Nanobody mutations against flagellar protein FliT

The target is flagellar protein FliT from Betaproteobacteria, or possibly one domain of it.

Target sequence: MSNTLLHYYESIASSSKVMVCAAREGDWNEVFRVEEICSYLIAELNAVKEWESLTDQEEKRKRALLRSILADDAEIRNLKEPWLSRLSTWLGLPTPRSTTQAPYH

Starting nanobody, numbered sequentially along the chain: DVQLVESGGGLVQPGGSLRLSCAASESITNFVFIAWYRQGPGEQRELVAVIFVGGLEFYADSVKGRFTISRDNAKNMVYLLMSNLRPEDTAVYYCNRGTNEPWGQGTQVTVSS

Folding the sequences together gives this model.
């Protein structure tokens, strides 16, 4: 049970590293292919985690993997936003979605 | 330049079995995963199965219980054992490691009586 759950987290974390590398190189087709695989793993993980029983050491490992996944996700999202969408914010143009409630007067 | 070459396809009757092979030009332990995809006539490629370097296996719902992915690290081979084949499994099968490299030529599987 617990080893299977960690295998999911490890596989997702390793795949997120592949996605970050691809995103840095601008290979967005690769990012999408790997993201599809991760989405299937996450769906299976959600079905499995209801039966989760982890030792304290395994819980530490899970948290470290989650931090790595979240950091990678944040980097990919930042790379995905082209400078053009950020340019409208930098130039002071109103964009209703670049910040929360940015254009209110 | 890493190459993945598919083989082992053929014509089989419904209920039959085939084993597909994916030969890599370098150690498969260098890849986080290797995946099998398939593309039927007029369809988009779809994911079939994945094997991760840590041993985790994933299967699409349509093949779960019928297909088995495996690897032989010493031979740099990944296999897809297909059992209880159905006409809807007819497709060109590809192995890929998720990179933007060109897809291989694939291997044709035809399930027909």
């Amino acid at each position: 049970m617990s080893n299977t759950l960690l295998h999911y987290y490890e596989s997702i974390a390793s795949s997120s590293k592949v996605m970050v590398c691809a995103a840095r190189e601008g290979d967005w087709n690769e990012v999408f292919r790997v993201e599809e695989i991760c989405s299937y793993l996450i769906a299976e993980l959600n079905a499995v985690k209801e039966w989760e029983s982890l030792t304290d050491q395994e819980e530490k490992r899970k948290r470290a993997l989650l931090r790595s996944i979240l950091a990678d996700d944040a980097e990919i999202r930042n790379l995905k936003e082209p400078w053009l969408s950020r340019l409208s914010t930098w130039l002071g143009l109103p964009t209703p979605r670049s910040t929360t409630q940015a254009p209110y007067h | 330049d890493v190459q993945l070459v598919e083989s082992g396809g053929g014509l089989v009757q419904p209920g039959g079995s085939l084993r597909l092979s994916c030969a890599a030009s370098e150690s498969i332990t260098n890849f986080v995963f290797i995946a099998w995809y398939r593309q039927g006539p007029g369809e988009q490629r779809e994911l079939v199965a994945v094997i991760f370097v840590g041993g985790l296996e994933f299967y699409a719902d349509s093949v779960k219980g019928r297909f088995t992915i495996s690897r032989d690290n010493a031979k740099n081979m990944v296999y897809l054992l297909m059992s209880n084949l159905r006409p809807e499994d007819t497709a060109v099968y590809y192995c890929n490691r998720g990179t933007n490299e060109p897809w291989g030529q694939g291997t044709q599987v035809t399930v027909s009586s």

All structures and outcomes here are computed, so every statement about binding is a prediction, not a measurement.

1. The starting design is the first template, and this variant adds Leu56Val and Asn96Gln. Leu56, in the binder's CDR2, rests against target His7 and Tyr8, while Asn96 in CDR3 grazes target Arg33. The pair is predicted to make the binder inferior to the template. Val56 keeps both partners and adds target Asn3, Gln96 leans on Arg33, and binder Phe52 reaches target Ile37. These extra contacts don't explain the loss, and both mutations are dropped.

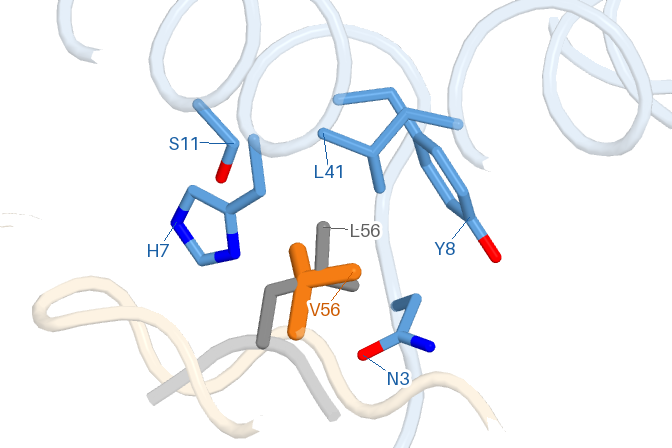
Leu56Val near target Asn3, His7 and Tyr8, with the old side chain gray, the new one orange and target residues blue. Throughout, dashed lines are the polar contacts of just the one model drawn; only those that persist from model to model count as bonds in the text.

2. Phe52Thr replaces a CDR2 ring that lies against target Ser11 and Leu41. The predicted effect on binding is a severe impairment. The model can no longer place the binder reliably. Threonine is much shorter and more polar, so it probably cannot cover the surface between those two target helices as the ring does.

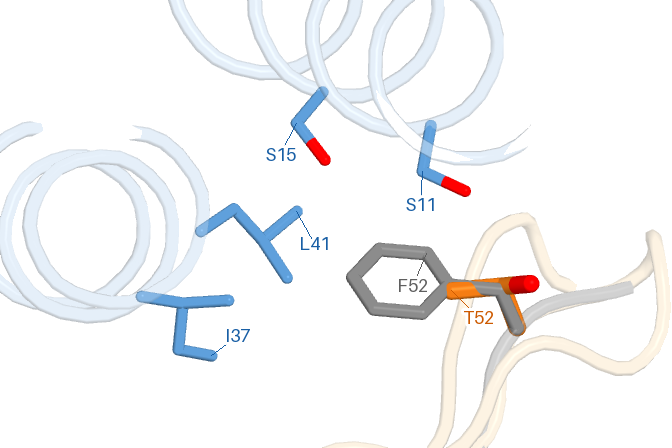
Phe52Thr laid onto the earlier design's pose, near target Ser11, Ser15, Ile37 and Leu41.

3. Next come Val32Ile and Gly98Ala. Val32 in CDR1 sits against target Ser14 and Val18, and Gly98 in CDR3 brushes target Glu30, Arg33 and Val34. With both in place, the binder is expected to bind much worse. No dependable docking arrangement emerges. Each mutation adds only one carbon, which suggests a tight fit at one site or both.

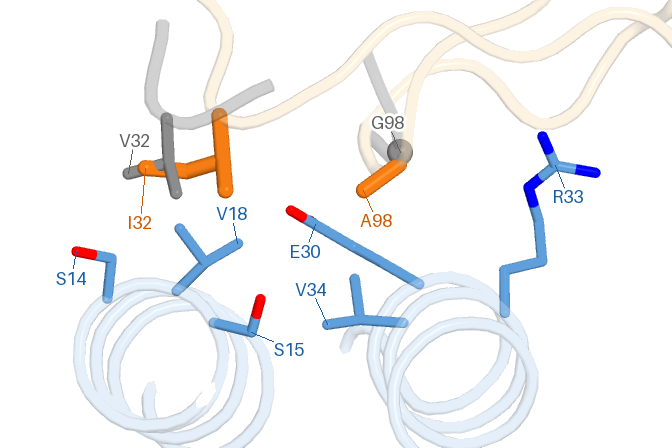
Val32Ile and Gly98Ala near target Ser14, Val18, Glu30, Arg33 and Val34.

4. This variant pairs Val32Ile with Asn96Val, changing the binder's contact with target Ser14 and Val18 and its faint touch on Arg33. It is predicted to be far inferior to the template. Again the binding mode is uncertain. Ile32 is common to this variant and the previous one, making crowding there a reasonable suspect, though neither tests it alone.

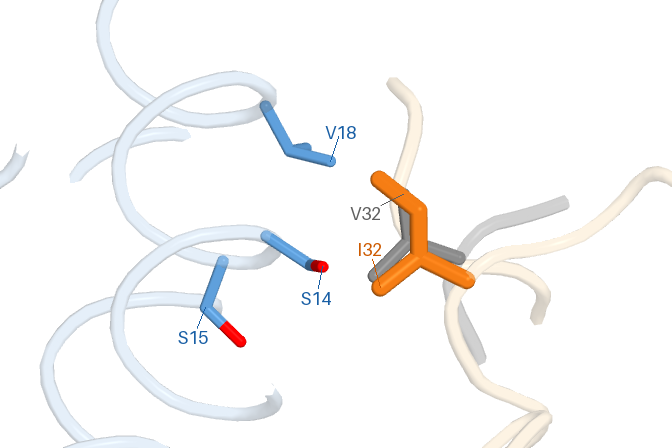
Val32Ile near target Ser14, Ser15 and Val18.

5. Gly54Leu and Thr99Glu go in together. Gly54 in CDR2 just reaches target His7, while Thr99 in CDR3 lies against target Glu30 and makes a backbone hydrogen bond to Arg33. The computed result is a large impairment of binding. The complex has no trustworthy pose. Glu99 would put a negative charge beside Glu30, and leucine may crowd the CDR2 turn, so either could be responsible.

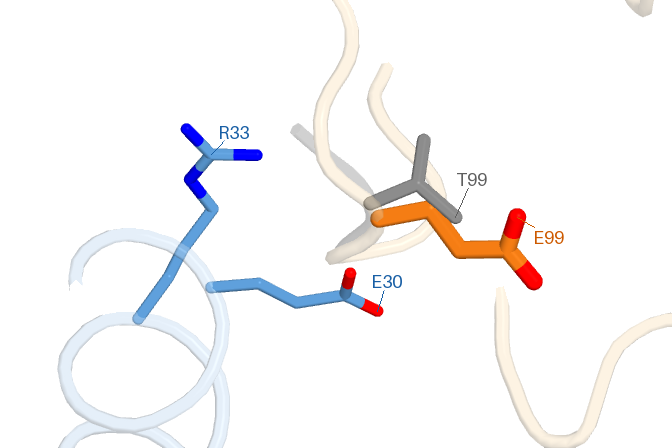
Thr99Glu near target Glu30 and Arg33.

6. Phe58Val shrinks a CDR2 side chain that touches target Tyr40, Leu41 and Glu44. With valine there, the binder is predicted to bind better. Val58 keeps Tyr40 and Leu41 but gives up Glu44. Elsewhere, binder Phe52 gains target Ile37 and Thr99 stops pressing on Glu30. A compact hydrophobic group may let CDR2 settle more comfortably against this helix. This variant becomes the template.

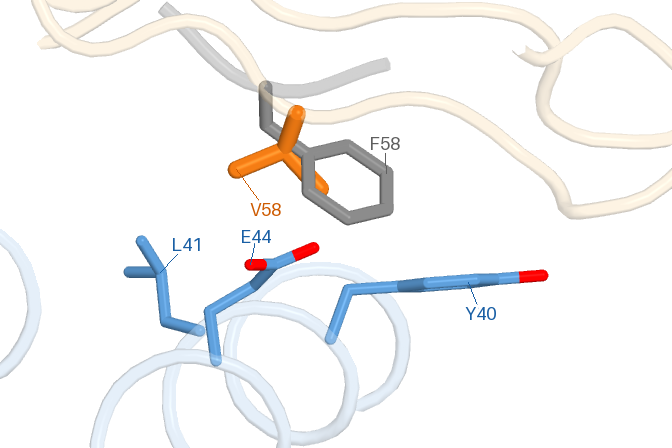
Phe58Val near target Tyr40, Leu41 and Glu44.

7. The next pair is Tyr59Ser and Asn100Ile. Tyr59 in CDR2 skims target Tyr40, and Asn100 in CDR3 hydrogen-bonds to target Glu25 and rests on Asp27. The mutations are expected to leave the binder weaker than the template. Ile100 retains Asp27 without the hydrogen bond, and Ser59 grazes Tyr40 and Glu44. Binder Val58 trades Tyr40 for Glu44, while framework Leu47 picks up target Glu36. That shift from aromatic to acidic neighbors may contribute to the loss.

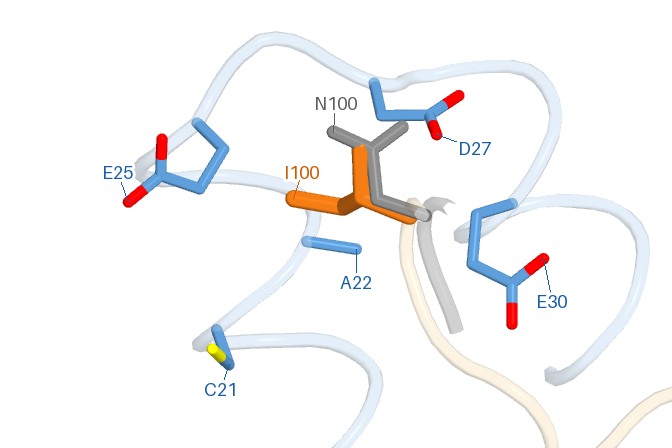
Asn100Ile near target Glu25, Asp27 and Glu30.

8. Leu56Tyr changes a binder residue that, in the current template, leans on target Tyr8. A major impairment of binding is predicted. The model finds no convincing placement for the nanobody. Since this is a single mutation, the cost belongs to tyrosine, whose large, rigid ring probably does not fit beside the target's first helix.

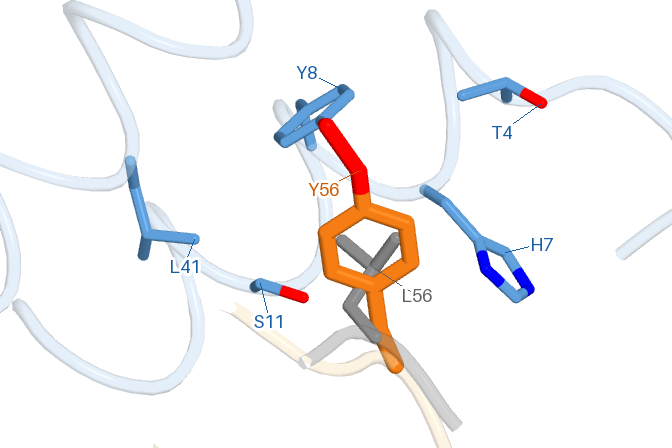
Leu56Tyr near target His7, Tyr8, Ser11 and Leu41.

9. Tyr59His and Asn100Met revisit the binder's light touch on target Tyr40 and its contacts with Glu25 and Asp27. This variant is expected to bind about as well as the template. His59 still grazes Tyr40, and Met100 lies along Glu25 and Asp27 with no hydrogen bond. That bond therefore looks dispensable, and its loss alone is unlikely to explain variant 7. Neither mutation is kept.

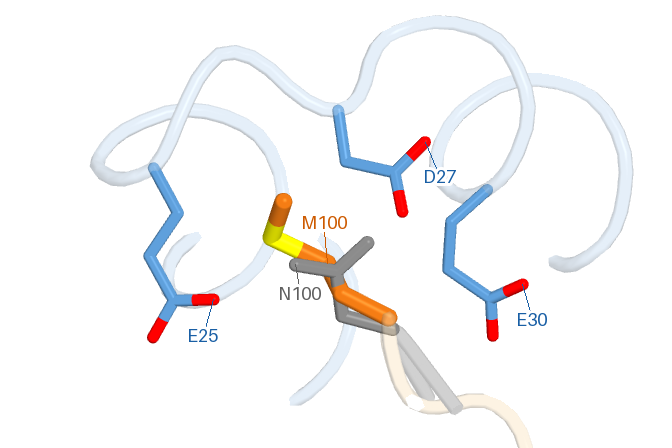
Asn100Met near target Glu25, Asp27 and Glu30.

10. Here the mutations are Phe33Leu and Gly54Ser. The binder's Phe33, in CDR1, covers target Val34 and Ile37, and Gly54 sits at the edge of target His7. Together they are predicted to make an inferior binder. Ser54 gains a hydrogen bond to target Ser11, but Leu33 reaches only Ile37. My reading is that uncovering hydrophobic Val34 costs more than the new bond returns, although the two effects aren't separated.

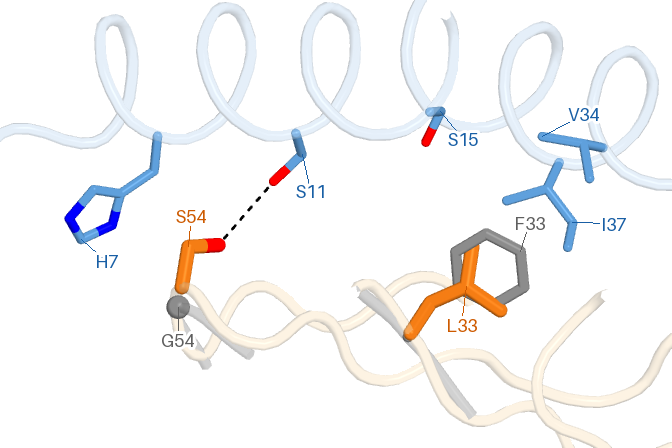
Phe33Leu and Gly54Ser near target His7, Ser11, Val34 and Ile37.

11. Leu56Val is now combined with Gly98Ser. Leu56 contacts target Tyr8, and Gly98 lightly touches target Glu30 and Val34. The prediction is an improvement in binding. Val56 meets both His7 and Tyr8, and Ser98 reaches target Val18, so both loops may fit a little more closely. Val56 also appeared in variant 1, with a different partner and template, so it can't simply be given the credit. Both mutations join the template.

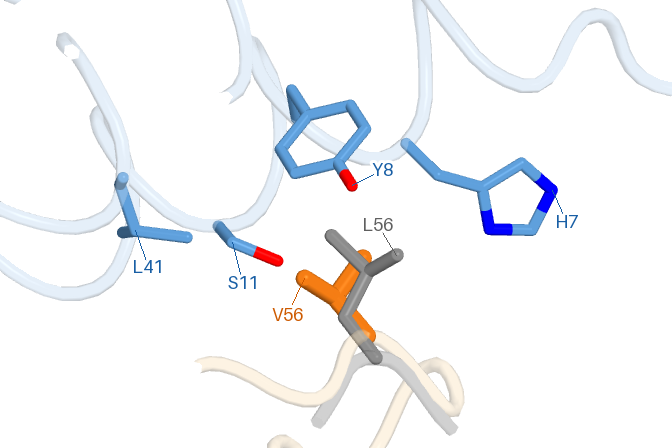
Leu56Val near target His7, Tyr8, Ser11 and Leu41.

12. Val32Leu and Val56Asn replace the binder valines that contact target Ser14 and Val18, and His7 and Tyr8, respectively. With these in place, the binder is predicted to bind worse. Leu32 touches Ser14 and Ser15 but loses Val18. Asn56 keeps His7 and hydrogen-bonds to Ser11 but loses Tyr8. Each site swaps a hydrophobic partner for a serine, which is probably a poor trade.

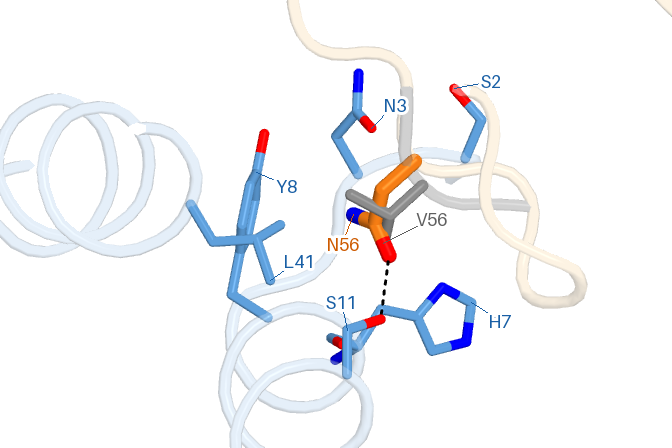
Val56Asn near target His7, Tyr8 and Ser11.

13. This variant carries Phe33Lys and Gly54Leu, altering the ring over target Val34 and Ile37 and the glycine next to target His7. It is expected to be far inferior to the template as a binder. Its position on the target becomes unclear. Lysine would bring a charge onto a hydrophobic patch, close to the target's positive Arg33. Leu54 was also in variant 5, however, and may share the blame.

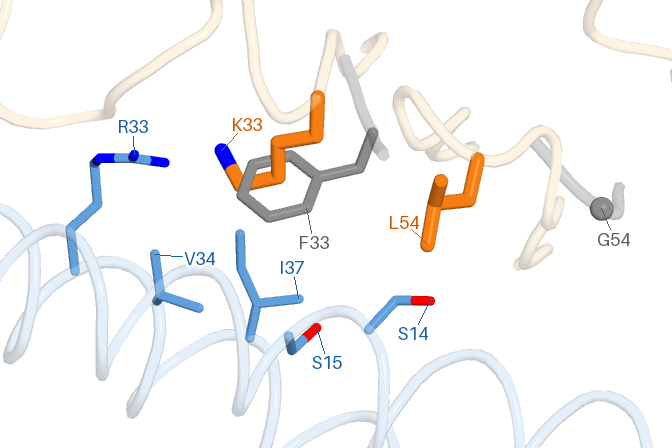
Phe33Lys and Gly54Leu, with target Ser14, Ser15, Arg33, Val34 and Ile37 drawn.

14. Val56Phe and Val58Tyr put rings in CDR2, where Val56 touches target His7 and Tyr8, and Val58 touches target Tyr40 and Leu41. The modeled effect is a large impairment of binding. Phe56 keeps its partners and extends to Leu41 and Glu44, while Tyr58 contacts Tyr40 and Glu44 but loses Leu41. Wider contact need not mean a better fit. As variants 6 and 8 suggest, both positions seem to prefer less bulk.

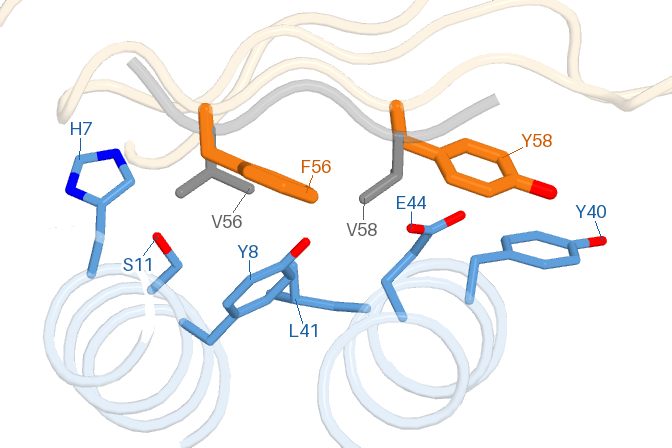
Val56Phe and Val58Tyr near target His7, Tyr8, Tyr40, Leu41 and Glu44.

15. Glu57Thr changes a CDR2 residue with no consistent contact with the target. The binder is predicted to bind about the same. Thr57 makes no lasting contact either. This side chain probably points away from the interface, so its charge matters little even though both neighbors touch the target. The template keeps Glu57.

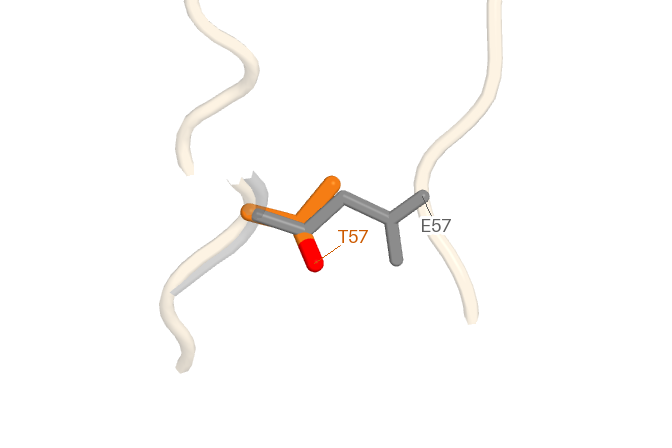
Glu57Thr, with no target residue close enough to be drawn.

16. Gly54Asn comes with Asn100Ser. Gly54 grazes target His7, and Asn100 in this template hydrogen-bonds to target Asp27. The pair is expected to make the binder superior to the template. Asn54 hydrogen-bonds to the backbone of His7 and to Ser11, while Ser100 only brushes Asp27. An amide can both donate and accept hydrogen bonds, so Asn54 is the likelier contributor, though it isn't tested alone. Both are carried forward.

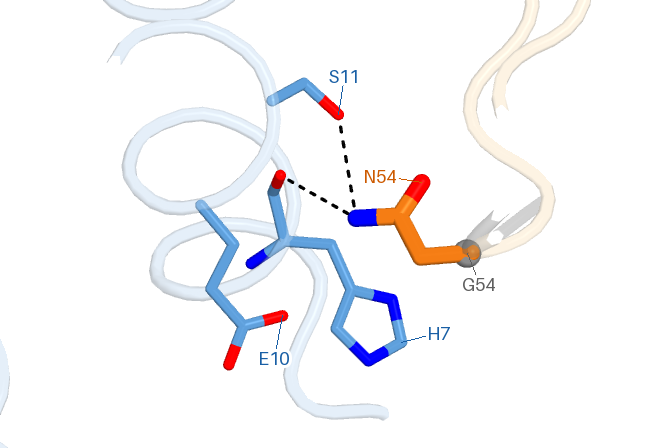
Gly54Asn near target His7, Glu10 and Ser11.

17. Tyr59Phe removes the hydroxyl from a binder residue in marginal contact with target Tyr40. For predicted binding, it is a wash. Phe59 touches Tyr40 just as lightly, and framework Trp103 comes against target Arg33. The hydroxyl appears to do little at the interface, and the template is unchanged.

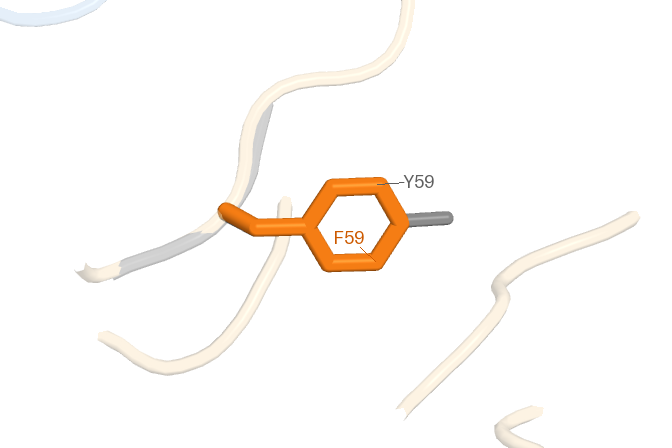
Tyr59Phe, with no target residue near enough to be shown.

18. Val56Phe is paired with Ser98Asp. Val56 rests on target His7 and Tyr8, and Ser98 now skims target Glu30 and Arg33. This variant is predicted to bind much worse. Phe56 adds Leu41 and Asp98 meets Val18. Binder Ser100 gains a hydrogen bond to Asp27 and contact with Glu30, but Asn54 loses its bond to the His7 backbone. The ring may displace CDR2, and aspartate may be uncomfortable near hydrophobic Val18 and acidic Glu30.

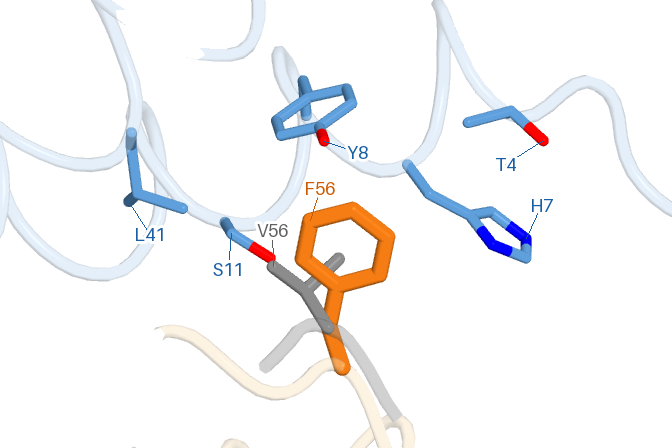
Val56Phe near target His7, Tyr8, Ser11 and Leu41.

19. Ser98Thr adds a methyl group to the CDR3 residue that brushes target Glu30 and Arg33. It is expected to leave binding on par with the template. Thr98 forms a hydrogen bond to Glu30, but an exposed bond competes with water, which may be why it brings no clear gain. Ser98 stays.

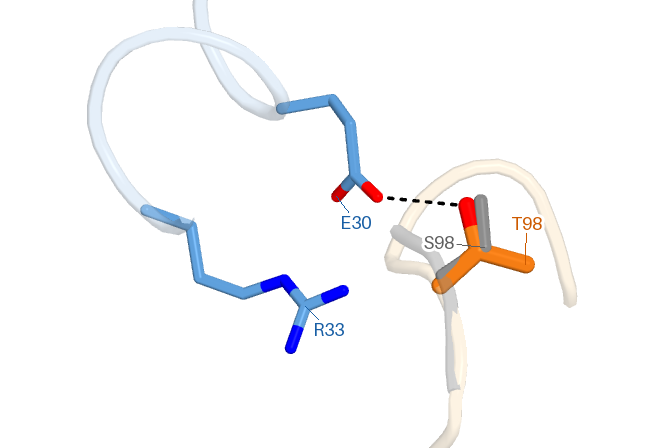
Ser98Thr near target Glu30 and Arg33.

The best design overall is variant 16, which carries Gly54Asn, Leu56Val, Phe58Val, Gly98Ser and Asn100Ser. It is predicted to bind far better than the starting nanobody, and its interface is modeled with confidence.

Final sequence: DVQLVESGGGLVQPGGSLRLSCAASESITNFVFIAWYRQGPGEQRELVAVIFVNGVEVYADSVKGRFTISRDNAKNMVYLLMSNLRPEDTAVYYCNRSTSEPWGQGTQVTVSS

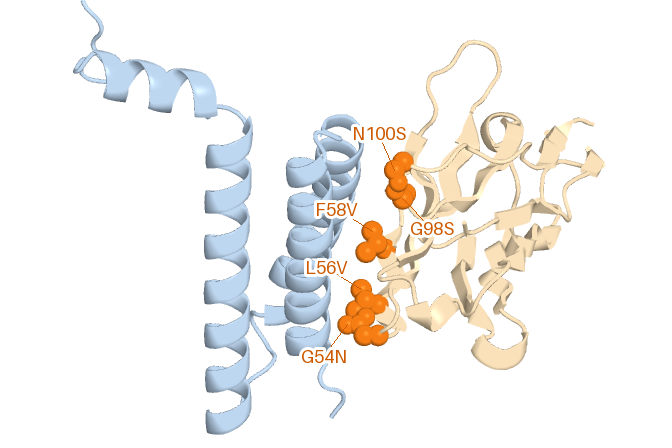
The whole final complex, with the target pale blue, the binder pale orange and side chains that differ from the start as orange spheres.

The predictions favor a hydrophobic center with rings at binder positions 33 and 52. Phe33 covers target Arg33, Val34 and Ile37, while Phe52 spans Ser11, Ile37 and Leu41, supported by binder Leu47 and Val50 on Ile37. Around that center, the target seems to prefer compact valines: at binder position 32 against Ser14 and Val18, at 56 against His7 and Tyr8, and at 58 against Tyr40 and Leu41.

At the rim, the predictions favor polar groups. Binder Asn54 bonds to target His7 and Ser11, and Lys64 forms a salt bridge with Glu44. Binder Tyr37 and the backbone of Arg97 bond to target Arg33, and Thr99 bonds to Glu30. Serine or threonine suits binder position 98, while 57, 59 and 100 look fairly tolerant.

The clearest things to avoid are threonine in place of Phe52 and aromatic bulk at 56 or 58. On the evidence of paired mutations only, also be wary of enlarging Val32, replacing Phe33, putting leucine at 54, or placing acids at 98 or 99 near the target's Glu30.